The target is the EPS-associated transcriptional regulator of the MarR family from Litoreibacter albidus.

Target sequence: MTRSQIHEDMHFRILRLLQENPEMSQRDLAKAVGVSVGRMNYVLGALVDKGLVKLGNFTAAKDKRRYAYVLTPQGIAKRAALTRSFLARKMAEYEALREEIEAIKRDNERHDQQASRSIQKEI

Starting minibinder sequence: MTEKEKEFREIAIKYAEENYEEKEEGKREEAEALGEDPDNLDFTEQQLYLFGFFMLRDDGYYDKFFSQ

Predicted starting complex, target first:
Amino acid sequence: MTRSQIHEDMHFRILRLLQENPEMSQRDLAKAVGVSVGRMNYVLGALVDKGLVKLGNFTAAKDKRRYAYVLTPQGIAKRAALTRSFLARKMAEYEALREEIEAIKRDNERHDQQASRSIQKEI
Amino acid sequence: MTEKEKEFREIAIKYAEENYEEKEEGKREEAEALGEDPDNLDFTEQQLYLFGFFMLRDDGYYDKFFSQ
Repeated sequence: MTRSQIHEDMHFRILRLLQENPEMSQRDLAKAVGVSVGRMNYVLGALVDKGLVKLGNFTAAKDKRRYAYVLTPQGIAKRAALTRSFLARKMAEYEALREEIEAIKRDNERHDQQASRSIQKEI
Repeated sequence: MTEKEKEFREIAIKYAEENYEEKEEGKREEAEALGEDPDNLDFTEQQLYLFGFFMLRDDGYYDKFFSQ
């Protein structure tokens, strides 16, 4: 995978996690995505600056809902676009893996045929 | 913005300045992933604020500060 594809997959995972788990801590997000807390912090800040995520400021809310990361309409649209891109890449990876497995199976069959000794005529 | 909110903003910025290496590592990692200059470690005031804000919310300090 290229660095660009890895970066897109990370953004997809972040936006998906936030849409499903708006109260998730930054530390938990970093763990789930597999990046440092510092990197997650910077990326979340960038998503806020781009208008894809906003801070849920519940000063009237009591208890544990004083902080949340909420996707904006632009963020929901971006997640949808990234979902399509992510799915397209994963389908291509699946196809490539399937072809590799088939090639290995053919090599294994050729080895068995050579052990059984079939003569291949070649000019 | 309330006076208490202004006070928290200054605390968050100070926190970000005191945690210099962690925020720089995060920016360097992202710049490398994007193919950008990893040695450009300038932070705007807004970036410092957001760094401190997220960390202090994770640590529970935000809730403690505004419950006083």

All structures and binding outcomes below are computational predictions, and none has been measured.

## Round 1

The binder mutations are Leu34 to Asp in helix 1 and Phe51 to Gln in helix 2, where the original residues contact target His7 and Asn41, respectively. Together they leave predicted affinity about the same, and neither is kept. Asp34 only grazes His7, while Gln51 preserves the Asn41 contact, including a hydrogen bond from the binder backbone that needs no particular side chain.

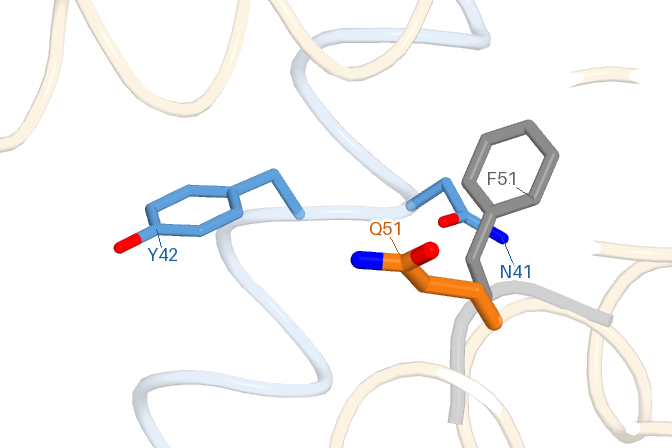
Phe51 to Gln near target Asn41 and Tyr42, with the old side chain gray, the new one orange and target residues blue. Dashes in these pictures mark polar contacts in a single prediction; the text counts only contacts that most of the models share.

## Round 2

Binder Glu30 to Gln is paired with Arg57 to Val. Glu30, in helix 1, forms a salt bridge with target Arg39, hydrogen-bonds to His7 and touches Tyr42 and Val43; Arg57, in helix 2, brushes target Arg66, Tyr67 and Ala68. The predicted verdict is an impaired binder, with no reliable binding geometry. Losing the salt bridge may contribute, but the mutations cannot be separated.

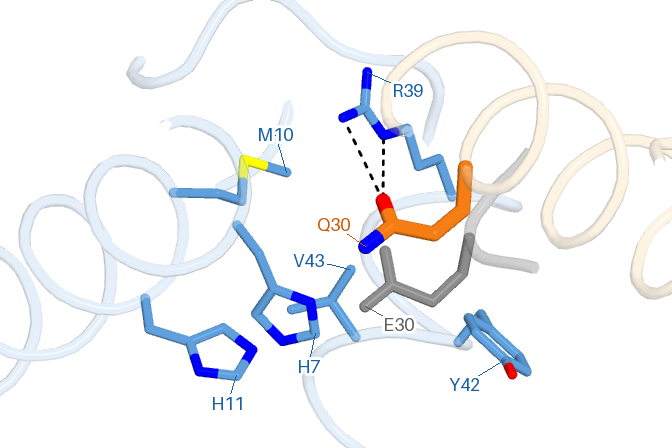
Glu30 to Gln near target His7, Arg39, Tyr42 and Val43.

## Round 3

Binder Leu34 to Ala accompanies Phe51 to Gln, again at the contacts with target His7 and Asn41. Against the parent sequence, this variant wins on predicted affinity by a wide margin and becomes the new parent.

Both contacts persist. Binder Tyr20 now reaches target Asn41 and Glu30 hydrogen-bonds to target His11, although binder Asp59 loses its salt bridge with target Arg27. Only position 34 differs from round 1, so Ala outperforms Asp there, perhaps because a small neutral group fits better beside His7. The contribution of Gln51 is unresolved.

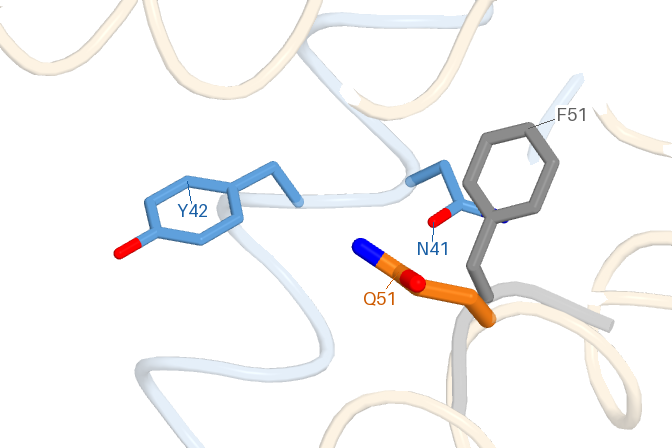
Phe51 to Gln beside target Asn41 and Tyr42.

## Round 4

Leu50 to Val alters a helix 2 residue that lies against target Gly45 and Val48. Introduced into the binder, it severely compromises predicted affinity. Val50 touches the same residues, but binder Tyr20 leaves target Asn41 and Arg57 loses a hydrogen bond to the target Tyr67 backbone. The shorter, beta-branched valine probably fills the space over Gly45 less well and is less suited to a helix.

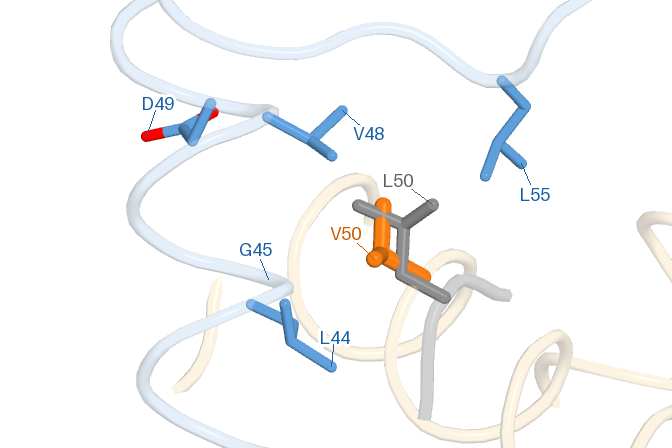
Leu50 to Val near target Gly45 and Val48.

## Round 5

Binder Phe54 to Thr and Asp58 to Leu both fall in helix 2. Phe54 covers target Leu44, Gly45, Leu55 and Tyr69, and Asp58 hydrogen-bonds to target Gln26 and the Arg27 backbone. The variant is predicted to be a greatly impaired binder and cannot be placed reliably. Thr is probably too small for this hydrophobic patch, and the Leu side chain cannot hydrogen-bond; either could account for the loss.

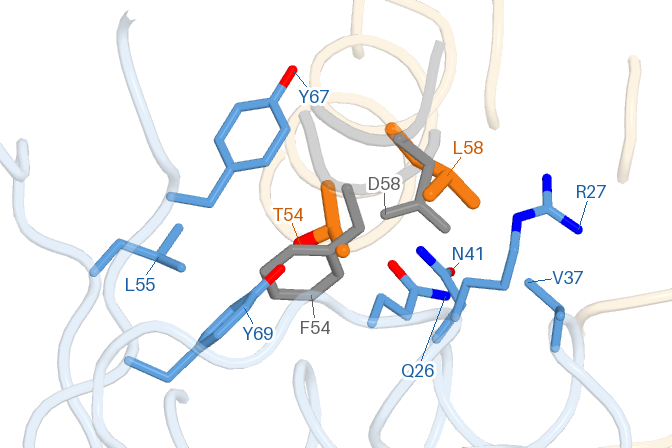
Phe54 to Thr and Asp58 to Leu near target Gln26, Arg27, Leu55 and Tyr69.

## Round 6

Binder Ala34 to Glu lengthens the side chain facing target His7. The variant loses to the parent sequence on predicted affinity, even though Glu34 adds a hydrogen bond to His7 and binder Asp59 regains target Arg27. Both acids tried here trail Ala, suggesting that the site does not repay the cost of taking a carboxylate out of water.

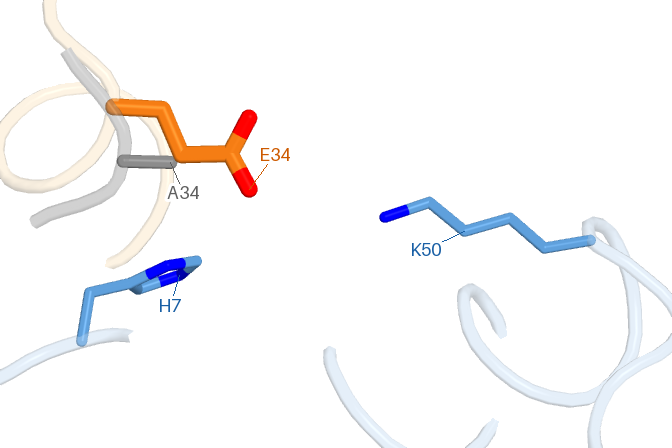
Ala34 to Glu near target His7 and Lys50.

## Round 7

Binder Arg57 to Phe replaces a residue that now hydrogen-bonds to target Tyr69 and the backbones of Glu23 and Tyr67. The mutation compromises predicted affinity. Phe57 rests against target Phe58 instead, and binder Asp58 loses its bond to the target Arg27 backbone. The aromatic contact apparently does not make up for arginine's hydrogen bonds.

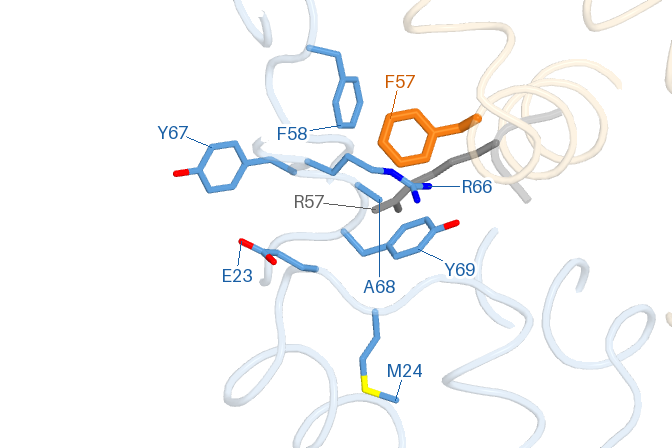
Arg57 to Phe near target Glu23, Phe58, Tyr67 and Tyr69.

## Round 8

Binder Tyr20 to Phe removes the hydroxyl from a helix 1 ring touching target Asn41. The prediction is an equivalent binder, and the parent sequence stands. Phe20 keeps the contact, so the hydroxyl appears dispensable. The salt bridge from binder Asp59 to target Arg27 returns without evident benefit.

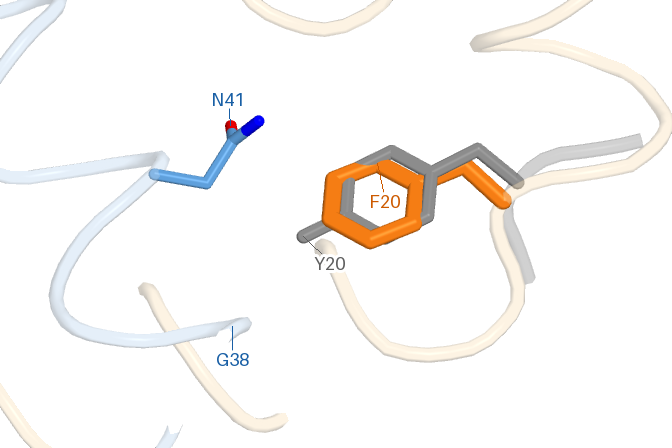
Tyr20 to Phe near target Gly38 and Asn41.

## Round 9

Binder Ala33 to Leu is combined with Arg57 to Val. Ala33, in helix 1, skims target Arg3, His7 and Arg39, while Arg57 bonds to target Glu23, Tyr67 and Tyr69. Against the parent sequence, the pair loses on predicted affinity. Leu33 gains contact with target Ile6 and Arg39, but Val57 only touches Tyr67. The missing hydrogen bonds are a plausible cause, though Leu33 may share responsibility.

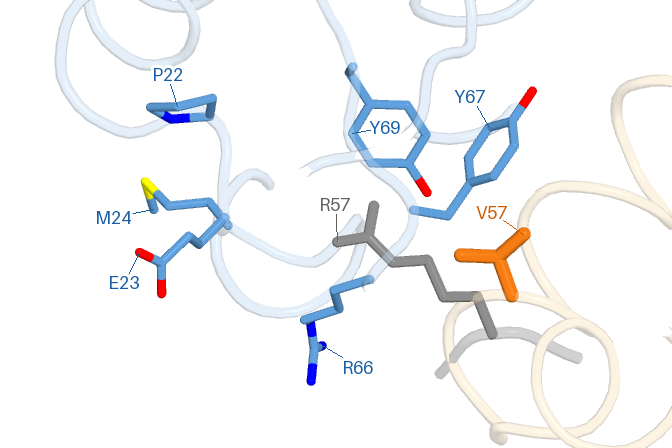
Arg57 to Val near target Glu23, Tyr67 and Tyr69.

## Round 10

Binder Glu30 to Val and Arg57 to Phe replace the residues bonded to target His7, His11 and Arg39 and to target Glu23, Tyr67 and Tyr69, respectively. Predicted affinity falls sharply, and no dependable complex emerges. Phe57 alone costs less in round 7, which suggests that a nonpolar Val30 among these polar target residues adds to the damage.

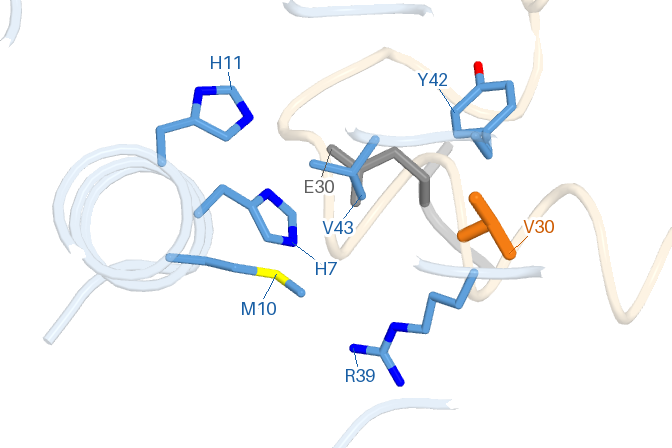
Glu30 to Val near target His7, His11, Arg39 and Tyr42.

## Round 11

Binder Glu30 to Asn and Arg57 to Val alter the same hydrogen-bonding sites, around target Arg39 and Tyr67. The predicted verdict is a severely impaired binder whose position on the target is uncertain. Removing charged side chains at both sites may leave too little to orient the helices.

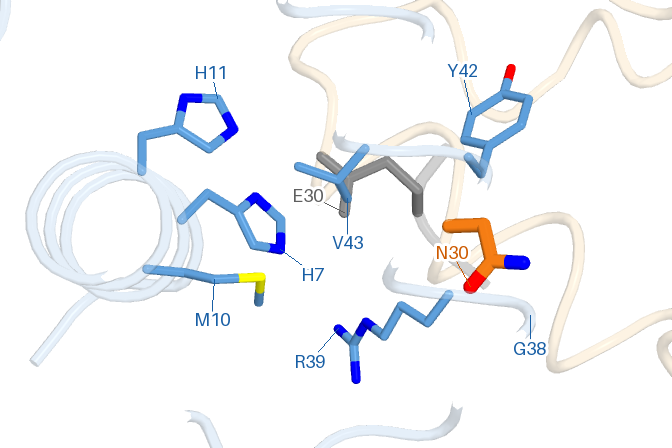
Glu30 to Asn near target His7, His11, Arg39 and Tyr42.

## Round 12

Binder Phe53 to Gln replaces a helix 2 ring lying against target Leu55 and Tyr67. The variant wins on predicted affinity and becomes the parent sequence.

Gln53 itself makes only slight contact with Leu55. Binder Arg57 trades its bond to the target Tyr67 backbone for one to the Gly56 backbone and settles against Leu55, while binder Phe66 reaches target Phe58. Removing the ring seems to let other residues fit better along this strand and the loop beyond it.

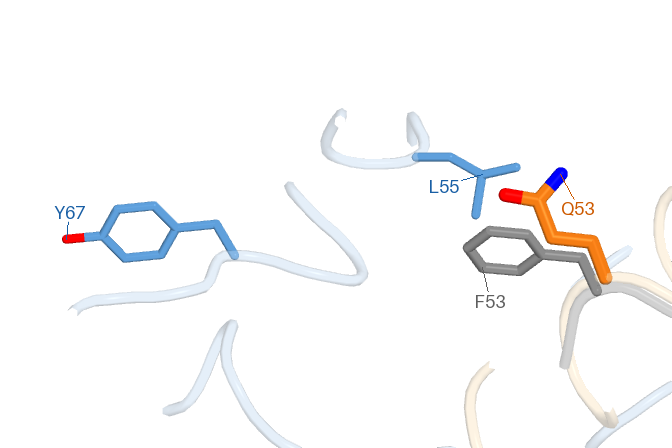
Phe53 to Gln near target Leu55 and Tyr67.

## Round 13

Binder Glu30 to Asn is joined by Gln53 to Phe. Glu30 bonds to target His7 and Arg39, and Gln53 grazes target Leu55. Together the mutations greatly compromise predicted affinity. Asn30 retains only the target Tyr42 contact, and Phe53 returns to target Leu55 and Tyr67 as binder Arg57 leaves Leu55 and Gly56. Reversing round 12 probably explains part of the loss, and the missing bonds at position 30 may add to it.

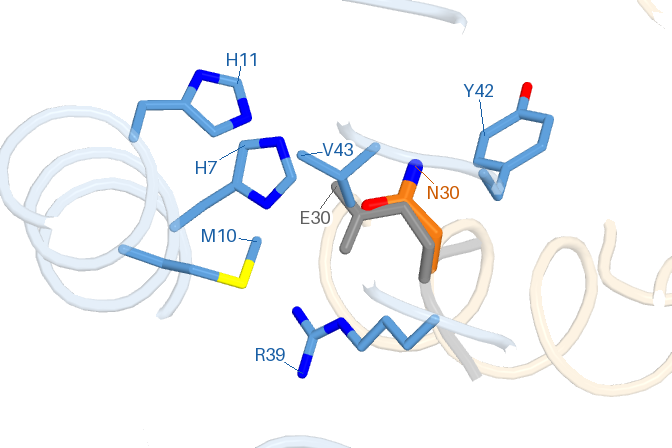
Glu30 to Asn beside target His7, Arg39, Tyr42 and Val43.

## Round 14

The binder mutations are Glu32 to Trp, in helix 1 at the fringe of target Arg3, and Leu50 to Lys, over target Gly45 and Val48. The prediction is a greatly impaired binder that sits differently on the target. Trp32 meets Arg3, but Lys50 has no consistent partner, and binder Glu29 and Glu30 lose interactions with target Arg39. A charge probably suits the nonpolar Gly45 surface poorly, although Trp32 could also drive the shift.

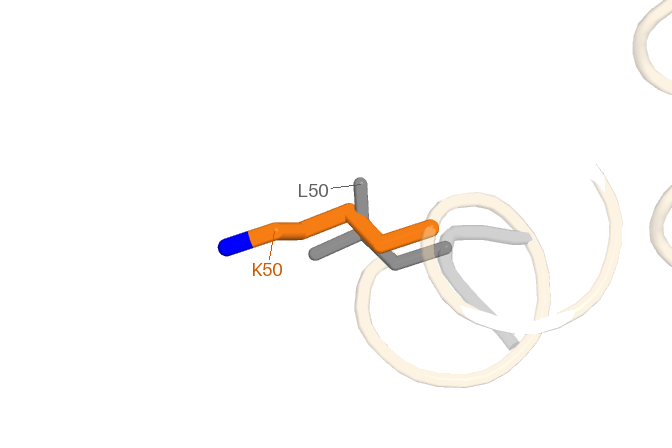
Leu50 to Lys, with the earlier binder superimposed on the variant and no target residue near enough to draw.

## Round 15

Binder Gln53 to Met puts a hydrophobic side chain where glutamine skims target Leu55. Against the parent sequence, it loses on predicted affinity. Met53 engages Leu55 more fully, but binder Arg57 and Tyr62 lose their bonds to the backbones of target Gly56 and Phe58. As with Phe, closer hydrophobic contact here seems to come at the expense of neighboring hydrogen bonds.

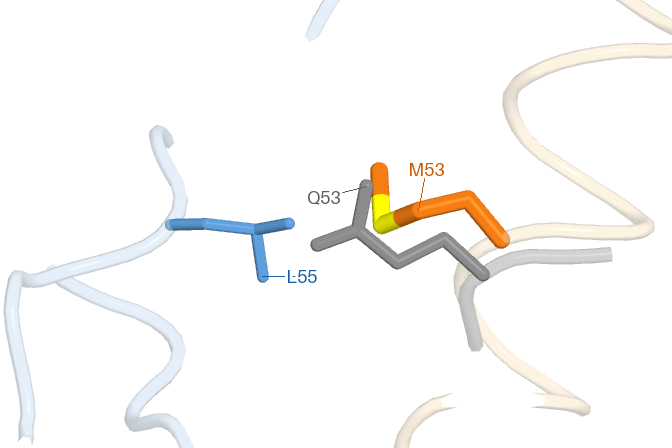
Gln53 to Met beside target Leu55.

## Round 16

Asp63 to Ile changes a helix 3 residue that forms a salt bridge with target Arg66. Introduced into the binder, it lowers predicted affinity sharply. Ile63 touches target Phe58, Arg65 and Arg66, while binder Asp58 loses its bonds to the backbones of target Gln26 and Arg27. This positively charged loop appears to prefer an acidic partner.

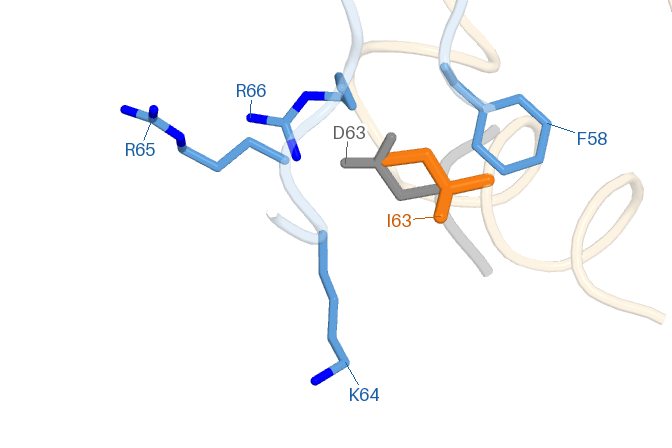
Asp63 to Ile near target Phe58, Lys64, Arg65 and Arg66.

## Round 17

Binder Glu30 to Asn is paired with Arg57 to Ala. Glu30 bonds to target His7 and Arg39; Arg57 contacts target Leu55 and Tyr69 and bonds to the Gly56 backbone. The predicted verdict is a much poorer binder. Asn30 touches only target Tyr42, and Ala57 only Leu55. Polar interactions vanish at both sites, which probably explains the loss without showing which matters more.

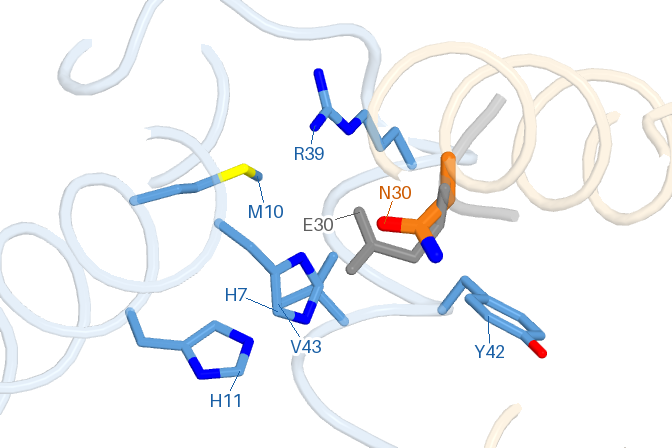
Glu30 to Asn among target His7, Arg39, Tyr42 and Val43.

## Round 18

Binder Lys23 to Val accompanies Glu30 to Asn, both in helix 1. Lys23 has no consistent target partner, whereas Glu30 bonds to target His7 and Arg39. The variant beats the parent sequence on predicted affinity and replaces it.

Val23 also lacks a regular partner. Asn30 hydrogen-bonds to Arg39 and touches Tyr42, while binder Glu36, in a loop, now bonds to His7 and contacts target Arg3. Binder Gln51 bonds to the target Asn41 backbone, and Asp58 loses its bonds to target Gln26. The Glu30 salt bridge is therefore replaceable in this setting, perhaps because Glu36 takes over at His7. Neither mutation is tested alone, and the contacts do not explain any role for Val23.

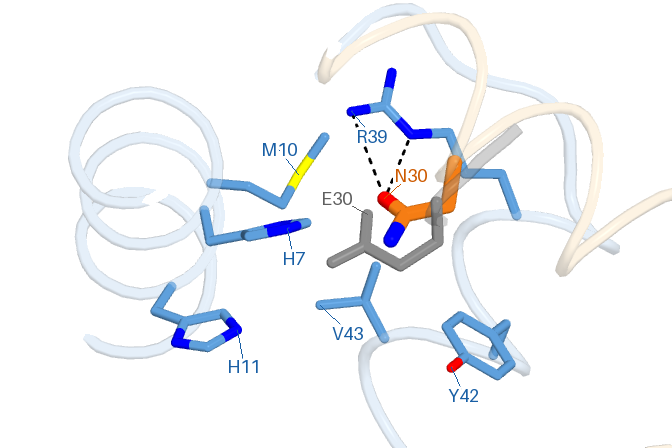
Glu30 to Asn near target His7, Arg39 and Tyr42.

## Round 19

Binder Lys27 to Trp and Ala33 to Trp enlarge two helix 1 residues. Lys27 lies against target Tyr42, and Ala33 brushes target Ile6 and Arg39. Predicted affinity is severely compromised, and the variant has no reliable placement. One or both rings may crowd the helix away from the target.

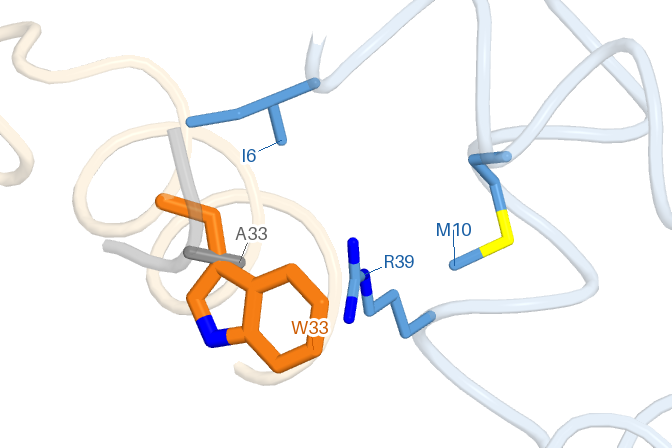
Ala33 to Trp near target Ile6, Met10 and Arg39, with the variant superimposed on the earlier design.

## Final design and target preferences

The best design comes from round 18 and carries Lys23 to Val, Glu30 to Asn, Leu34 to Ala, Phe51 to Gln and Phe53 to Gln. Its interface is modelled with confidence, and it is predicted to bind far better than the starting design.

Final sequence: MTEKEKEFREIAIKYAEENYEEVEEGKRENAEAAGEDPDNLDFTEQQLYLQGQFMLRDDGYYDKFFSQ

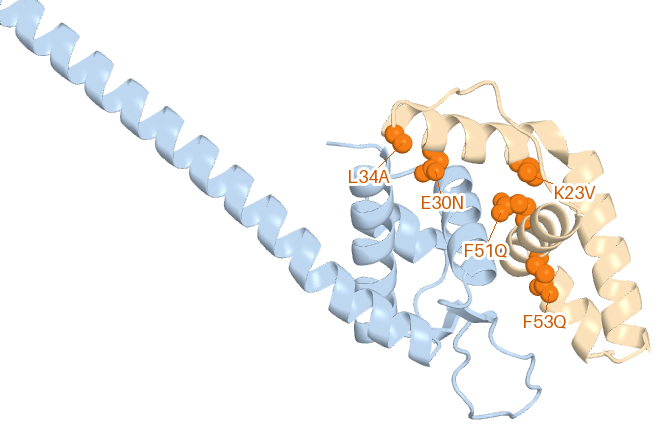
The final complex, with the target pale blue, the binder pale orange and side chains that differ from the start as orange spheres.

The predictions favor a hydrophobic center on binder helix 2, with Leu50 over target Gly45 and Val48, and Phe54 over target Leu44, Leu55 and Tyr69. Around it they favor polar binder residues: Gln53 beside target Leu55, Arg57 at the target Gly56 backbone, Asp58 at target Arg27 and Asp63 at target Arg66. Evidence for Phe54 and Asp58 comes only from their joint replacement. Binder Tyr62, Phe66 and Ser67 gather around target Phe58, but are not varied.

On binder helix 1, the predictions favor a small neutral residue at 34, facing target His7, and a hydrogen-bonding partner for target Arg39 at 30: Glu, or Asn in the design with Val23 and Arg57. Target Asn41 accepts Tyr or Phe at binder position 20 and Gln at 51.

The binder changes to avoid are Val at 50, acids at 34, nonpolar replacements at 53, 57 and 63 and, on evidence from paired mutations only, Lys at 50 and bulky residues at 27 and 33. An added contact is often not enough to improve predicted binding, particularly when neighboring hydrogen bonds are lost.